The target is a tail assembly chaperone from the Terrabacteria group. Its binding site combines a helical face of mixed hydrophobic and charged residues, a leucine-bearing loop and an acidic stretch near the C-terminus.

Target sequence: MSKIIIDTKILPIKVDQVEVVPTGAVGDISRETMIKLLESADPKENEEYVDFIKRQADAKKAALDLLKLVLGLSTKQIDKINSELEESTIDNYVGYVESLLQGLATGSYADFEKAQKDDGEEVTDPKSDEDDD

Starting minibinder, 71 residues: SDEFFVDVIVDIAEAYARRKGLVPDFTREDVEERFRYYMDHAKSGSDSDKAKVVKAVALEFMRNGVRPPGQ

Folding the sequences together gives this model.
Amino acid sequence: MSKIIIDTKILPIKVDQVEVVPTGAVGDISRETMIKLLESADPKENEEYVDFIKRQADAKKAALDLLKLVLGLSTKQIDKINSELEESTIDNYVGYVESLLQGLATGSYADFEKAQKDDGEEVTDPKSDEDDD
Amino acid sequence: SDEFFVDVIVDIAEAYARRKGLVPDFTREDVEERFRYYMDHAKSGSDSDKAKVVKAVALEFMRNGVRPPGQ
């Protein structure tokens, strides 16, 4: 099982990279975190607004917990990340980490960010003619 | 290959179904067909686009590709 190198240059943690062994347990938490983040994008049928906001908060906590576990960070380092980086940057960085862990991306965060911008807009969902989700 | 990306989608949708106590109502071939459909409409065939498509298709099957037991 080869190690994955995760770029941490944008994080306020004083190291430029972290090596991770992509164990089954790491894969499991990556998928569960991805599921929570994907679910948090839309309200459920007949869901109260308060419950929707709680699910979004739970997904955000799960994302920070993923970073903590995978990068081997302390609570203080997570607090610093959460206080110093814009929420959109944290979200995009979590996407980078998840993509590496799932084998969907390689390379630096700068390369990942550039690929997102060079492809333009996010993938358009062609299902608009089928269902309304 | 595209098989790898399809496998990632299947893994996510099945994990979701297990977590929610639901039954997958899709085959791997269903996922492959939807992946190819999204890729045919993607702006490029880059690995970045494939990763974005993985997330989009996974969400589609989480929403529409699972059912309660007994259905």

The binder's first and third helices lie against target Ile35 and Leu104, while its second and third meet the acidic stretch. All structures and binding effects here are model predictions, and experiments might show otherwise.

The first variant changes binder aspartate 49, in helix 3, to arginine, and predicted affinity rises sharply over the start. The aspartate sits near the like charge of target Asp119. Arginine instead forms a salt bridge there, hydrogen-bonds to the Glu121 backbone and rests against Val123. Turning repulsion into attraction probably explains the gain, and the mutation is carried forward.

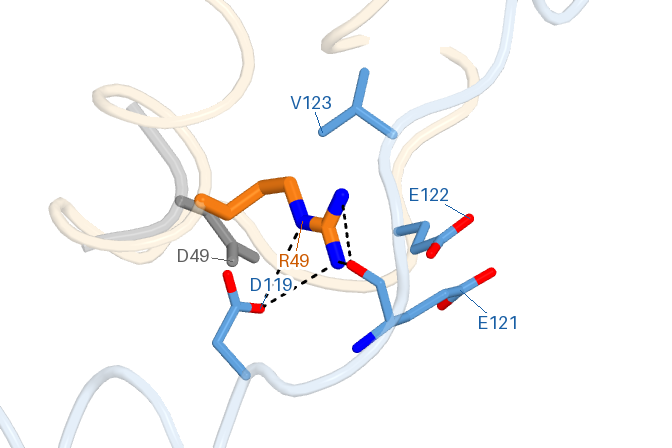
Binder aspartate 49 (gray) to arginine (orange), with target Asp119, Glu121 and Val123 in blue. Throughout, dashed lines are the polar contacts of just the one model drawn; a bond that most other predictions lack is treated as absent in the text.

With phenylalanine 4 to asparagine, isoleucine 12 to tryptophan and serine 48 to lysine, modelled binding seems far weaker than for the best design so far. The original residues meet target Gly103, the Met34 region and Ala115, respectively. The variant cannot be placed reliably on the target, so no new contacts explain the loss.

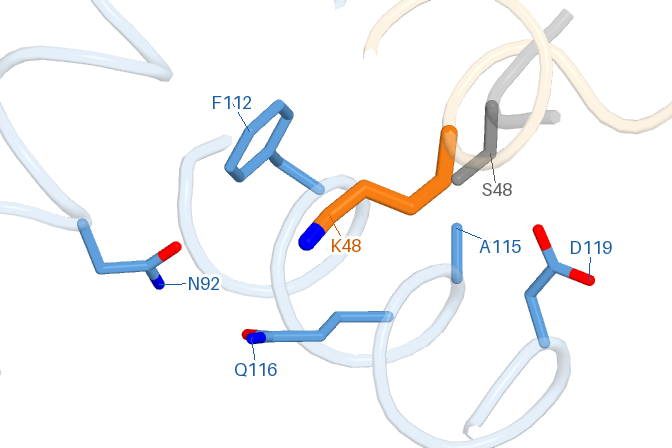
Serine 48 to lysine, with target Ala115, Gln116 and Asp119.

For lysine 43 to glutamate with arginine 49 to serine, the computed verdict is a loss. Binder loop position 43 only grazes the target either way. Ser49 keeps a backbone hydrogen bond to target Asp119 but gives up the salt bridge and the reach to Glu121 and Val123, a plausible cost of a short, neutral side chain.

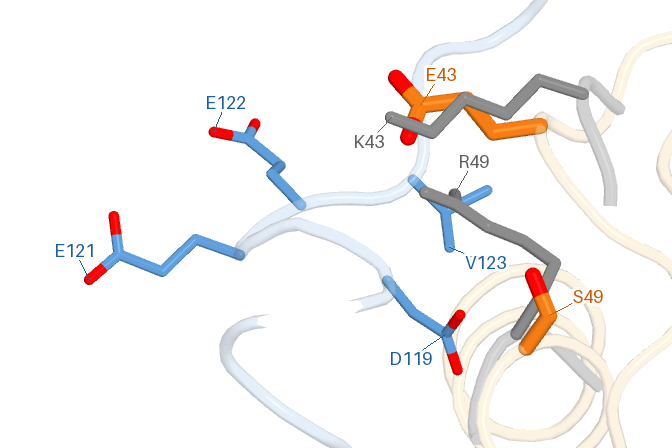
Arginine 49 to serine and lysine 43 to glutamate, with target Asp119 and Glu121.

Phenylalanine 4 to tyrosine, lysine 20 to arginine and valine 54 to alanine come next, and predicted binding deteriorates. The two helix 1 mutations preserve contacts with target Gly103 and Glu39, whereas Ala54 in helix 3 scarcely reaches target Leu104. Reduced hydrophobic packing may be responsible, though it is not isolated.

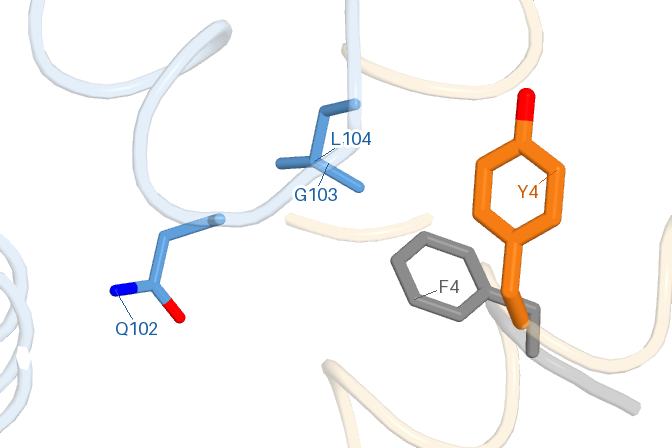
Phenylalanine 4 to tyrosine, with target Gln102, Gly103 and Leu104.

Carrying isoleucine 12 to valine and leucine 59 to tyrosine, the binder is expected to bind much as before. The smaller Val12 loses target Met34, while Tyr59 lies against target Leu38 and hydrogen-bonds to Asp42, which loses its salt bridge to binder Arg63. These changes may offset one another, and neither mutation is kept.

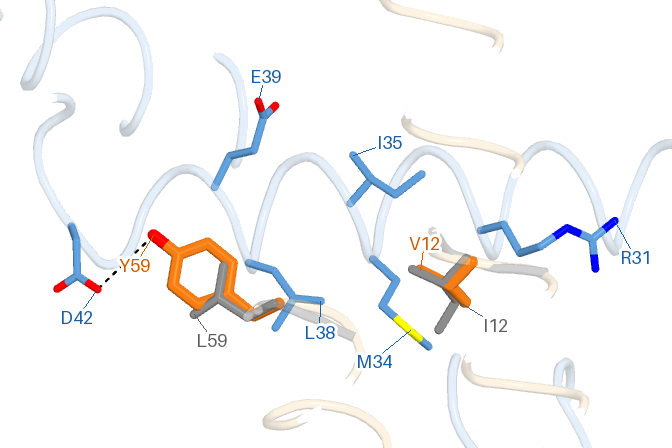
Isoleucine 12 to valine and leucine 59 to tyrosine, with target Met34, Ile35, Leu38 and Asp42.

For alanine 15 to glutamate, in helix 1, predicted affinity stays about level. The longer side chain reaches target Ile35 but forms no salt bridge with nearby Arg31, which may be why the charge adds little. Alanine stays.

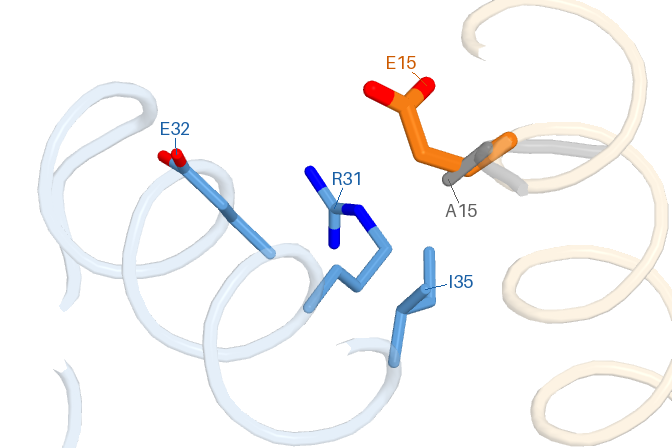
Alanine 15 to glutamate, with target Arg31, Glu32 and Ile35.

With aspartate 11 to asparagine, modelled binding seems comparable to the best design so far. Both side chains merely brush target Arg31 from helix 1, suggesting that this charge contributes little. The mutation is set aside.

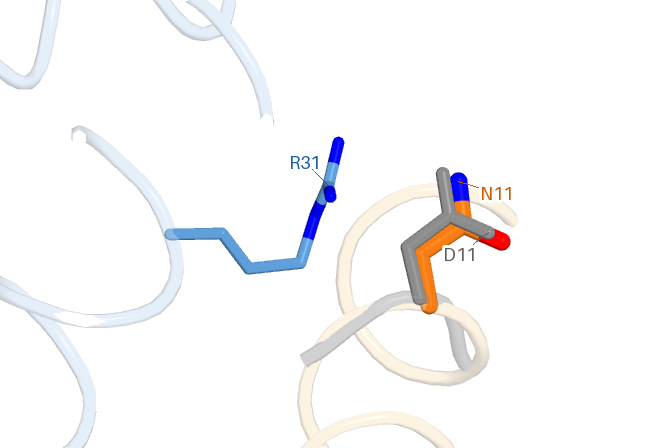
Aspartate 11 to asparagine, with target Arg31.

For histidine 41 to leucine with arginine 49 to asparagine, the computed result is a large loss. Leu41, in helix 2, still touches target Pro126. Asn49 retains only the backbone hydrogen bond to target Asp119, again suggesting a cost to losing arginine's charge and length, although the leucine may contribute.

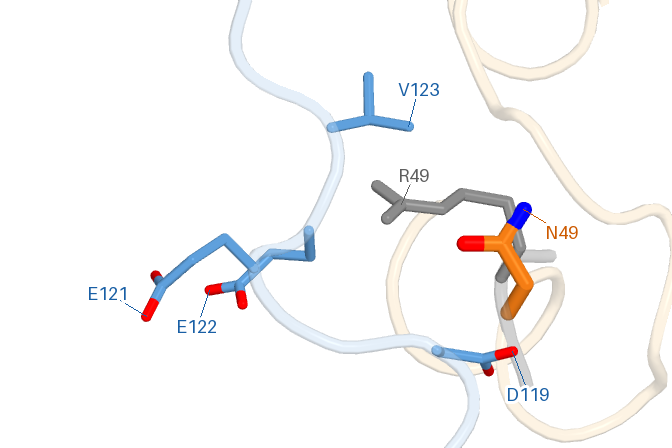
Arginine 49 to asparagine, with target Asp119, Glu121 and Val123.

When serine 48 to alanine accompanies leucine 59 to lysine, both in helix 3, predicted binding improves. Ala48 still rests on target Ala115, without serine's hydrogen bonds. Lys59 replaces a nonpolar contact with target Asp42 by a salt bridge, which plausibly outweighs the missing bonds. Both mutations are carried forward, their separate effects unknown.

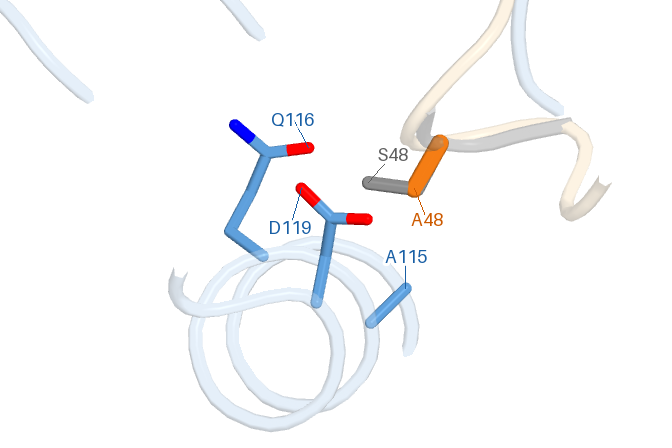
Serine 48 to alanine, with target Ala115, Gln116 and Asp119.

With phenylalanine 5 and arginine 49 both changed to methionine, the binder is expected to bind less readily. Met5 maintains the helix 1 contact with target Leu104. Met49 touches target Asp119 but cannot pair with its charge, and binder Lys52 also loses its salt bridge there, so weaker electrostatic attraction is a likely cause.

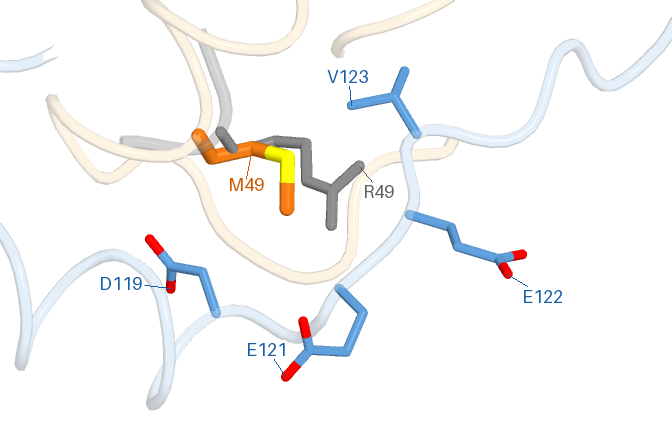
Arginine 49 to methionine, with target Asp119 and Glu121.

For aspartate 11 to glutamate, tyrosine 16 to glutamate and lysine 43 to asparagine, predicted affinity falls steeply. Position 11 remains peripheral. Glu16, in helix 1, keeps target Ile35 but loses the ring's packing against Glu39, and Asn43 loses a salt bridge to target Glu121. A more negative binder probably suits this acidic site poorly.

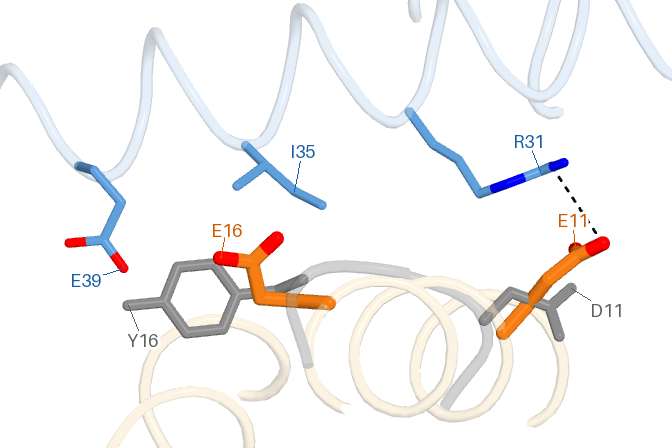
Tyrosine 16 and aspartate 11 to glutamate, with target Arg31, Ile35 and Glu39.

With arginine 19 to leucine, in helix 1, modelled binding seems stronger than for the best design so far. Arginine pairs with target Glu32 but also lies against the positive Lys36. Leucine simply packs against Glu32, so relief of repulsion appears to be worth more than the salt bridge. The mutation is kept.

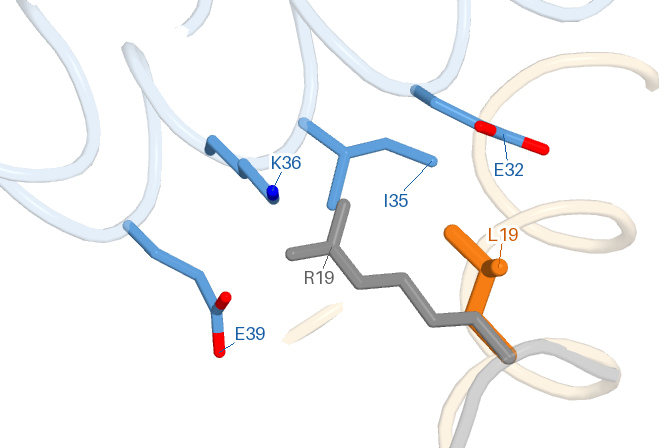
Arginine 19 to leucine, with target Glu32 and Lys36.

For alanine 51 to tryptophan, in helix 3, the computed verdict is roughly neutral. The indole adds target Met34, Glu98, Ser99 and Phe112 to the existing Leu104 contact, while helix 1 loses contacts with target Gly103 and Ile35. The bulk may only redistribute packing, and alanine is retained.

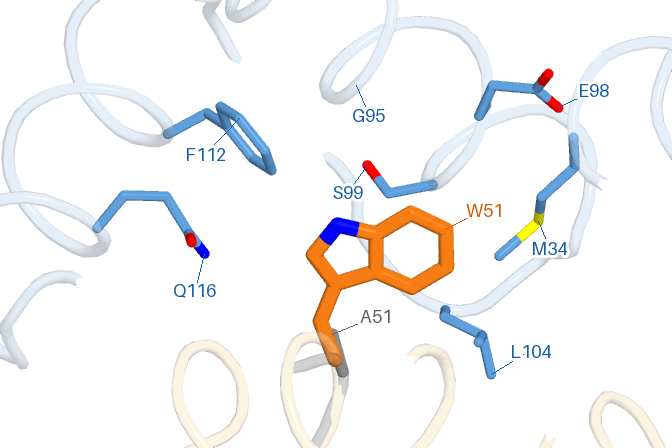
Alanine 51 to tryptophan, with target Met34, Ser99, Leu104 and Phe112.

After tyrosine 16 to glutamine, valine 54 to leucine and asparagine 64 to histidine, predicted binding deteriorates greatly. Gln16 trades aromatic packing on target Glu39 for a hydrogen bond, Leu54 still meets target Leu104, and position 64 has no stable contact either way. Binder Leu19 and Ala51 also lose their packing. The missing ring or crowding at position 54 could be responsible.

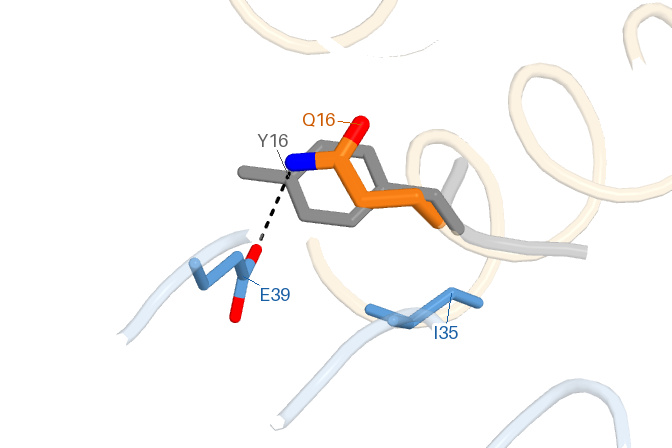
Tyrosine 16 to glutamine, with target Ile35 and Glu39.

Given histidine 41 to asparagine and lysine 43 to glutamate, the binder is expected to bind about as before. Asn41 gains contact with target Pro126, while Glu43 brings a like charge near target Glu121. Neither original residue is firmly engaged in this model, perhaps leaving little to lose. The pair is not kept.

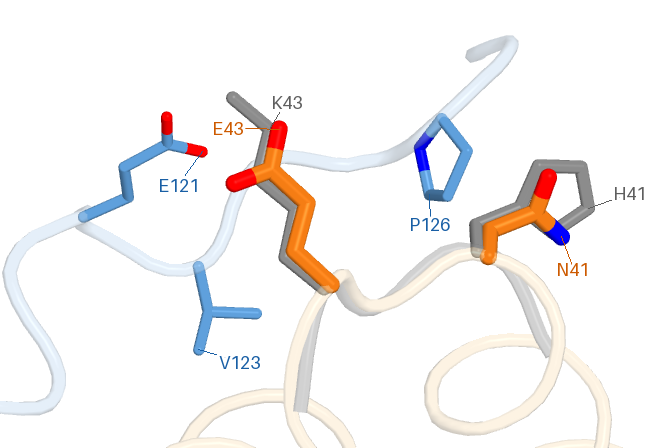
Lysine 43 to glutamate and histidine 41 to asparagine, with target Glu121 and Pro126.

For phenylalanine 4 to proline, alanine 51 to arginine and alanine 56 to arginine, predicted affinity rises. Pro4 relinquishes target Gly103. Arg51 extends alanine's contact with target Leu104 to Ala105 and Phe112, and hydrogen-bonds to Gln116 and the Leu104 backbone. Position 56 in helix 3, previously unengaged, now hydrogen-bonds to the backbone of target Val123. Long, positive hydrogen-bond donors plausibly suit this surface, though no mutation is isolated. All three are carried forward.

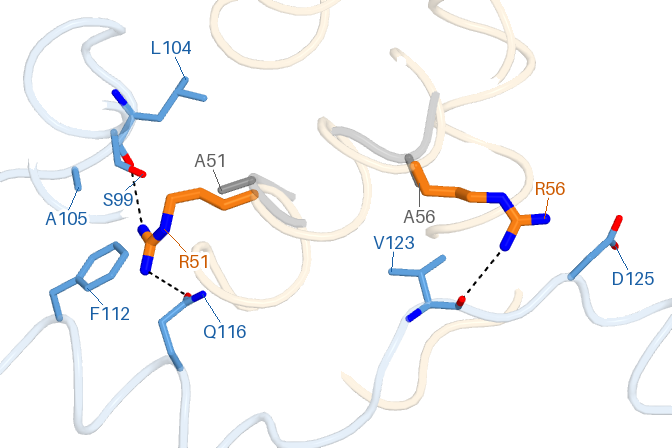
Alanines 51 and 56 to arginine, with target Leu104, Phe112, Gln116 and Val123.

With lysine 20 to arginine and arginine 49 to leucine, modelled binding seems level with the best design so far. Arg20 preserves the salt bridge to target Glu39. Leu49 loses the one to target Asp119 but lies against Glu121, which gains backbone hydrogen bonds from binder Lys43 and Ser44. These contacts, or the recently added arginines, may compensate. Neither mutation is adopted.

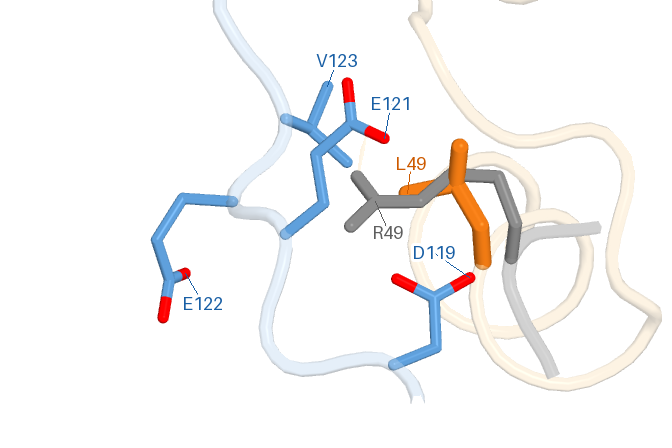
Arginine 49 to leucine, with target Asp119 and Glu121.

For lysine 20 to arginine with lysine 43 to tyrosine, the computed result is about neutral. The salt bridge to target Glu39 again survives. Tyr43 loses lysine's pairing with target Glu121, suggesting that this loop contact is dispensable here, and the design stays unchanged.

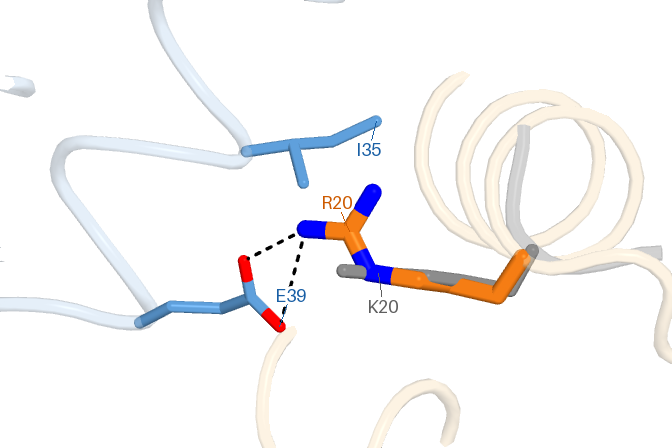
Lysine 20 to arginine, with target Ile35 and Glu39.

The best design overall carries Pro4, Leu19, Ala48, Arg49, Arg51, Arg56 and Lys59, and is predicted to bind far better than the start.

Final sequence: SDEPFVDVIVDIAEAYARLKGLVPDFTREDVEERFRYYMDHAKSGSDARKRKVVKRVAKEFMRNGVRPPGQ

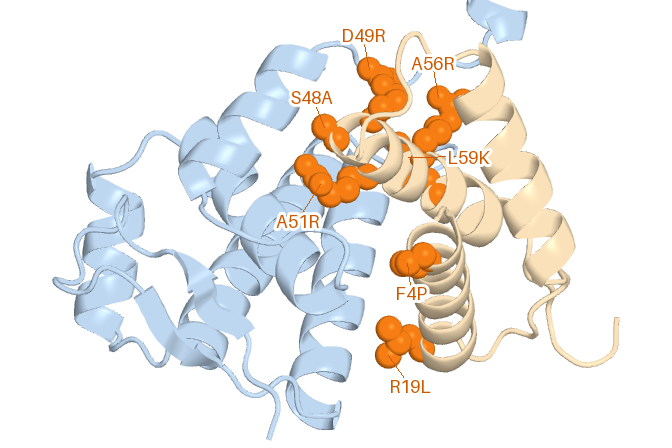
The final complex, with the target pale blue, the binder pale orange and side chains that differ from the start as orange spheres.

Against this target, the predictions favor a third helix rich in long, positive side chains. Binder Arg49 and Lys52 pair with target Asp119, binder Lys59 pairs with target Asp42, and binder Arg51 and Arg56 reach the backbone of the target's loops. Of these, only Arg49 is tested alone, and leucine is tolerated there in one later combination.

The predictions also favor hydrophobic packing, with binder Phe5 and Val8 on target Leu104, and binder Ile12, Tyr16 and Met62 along the target helix from Met34 to Glu39. Beside them, binder position 19 does better with leucine than arginine, while position 20 accepts lysine or arginine opposite target Glu39. Binder positions 11 and 15 appear tolerant. The features to avoid are an acid at position 49 and a positive charge against target Lys36. With less certainty, because they appear only in combinations, so are short polar residues at 49 and replacements of binder Tyr16 or Val54.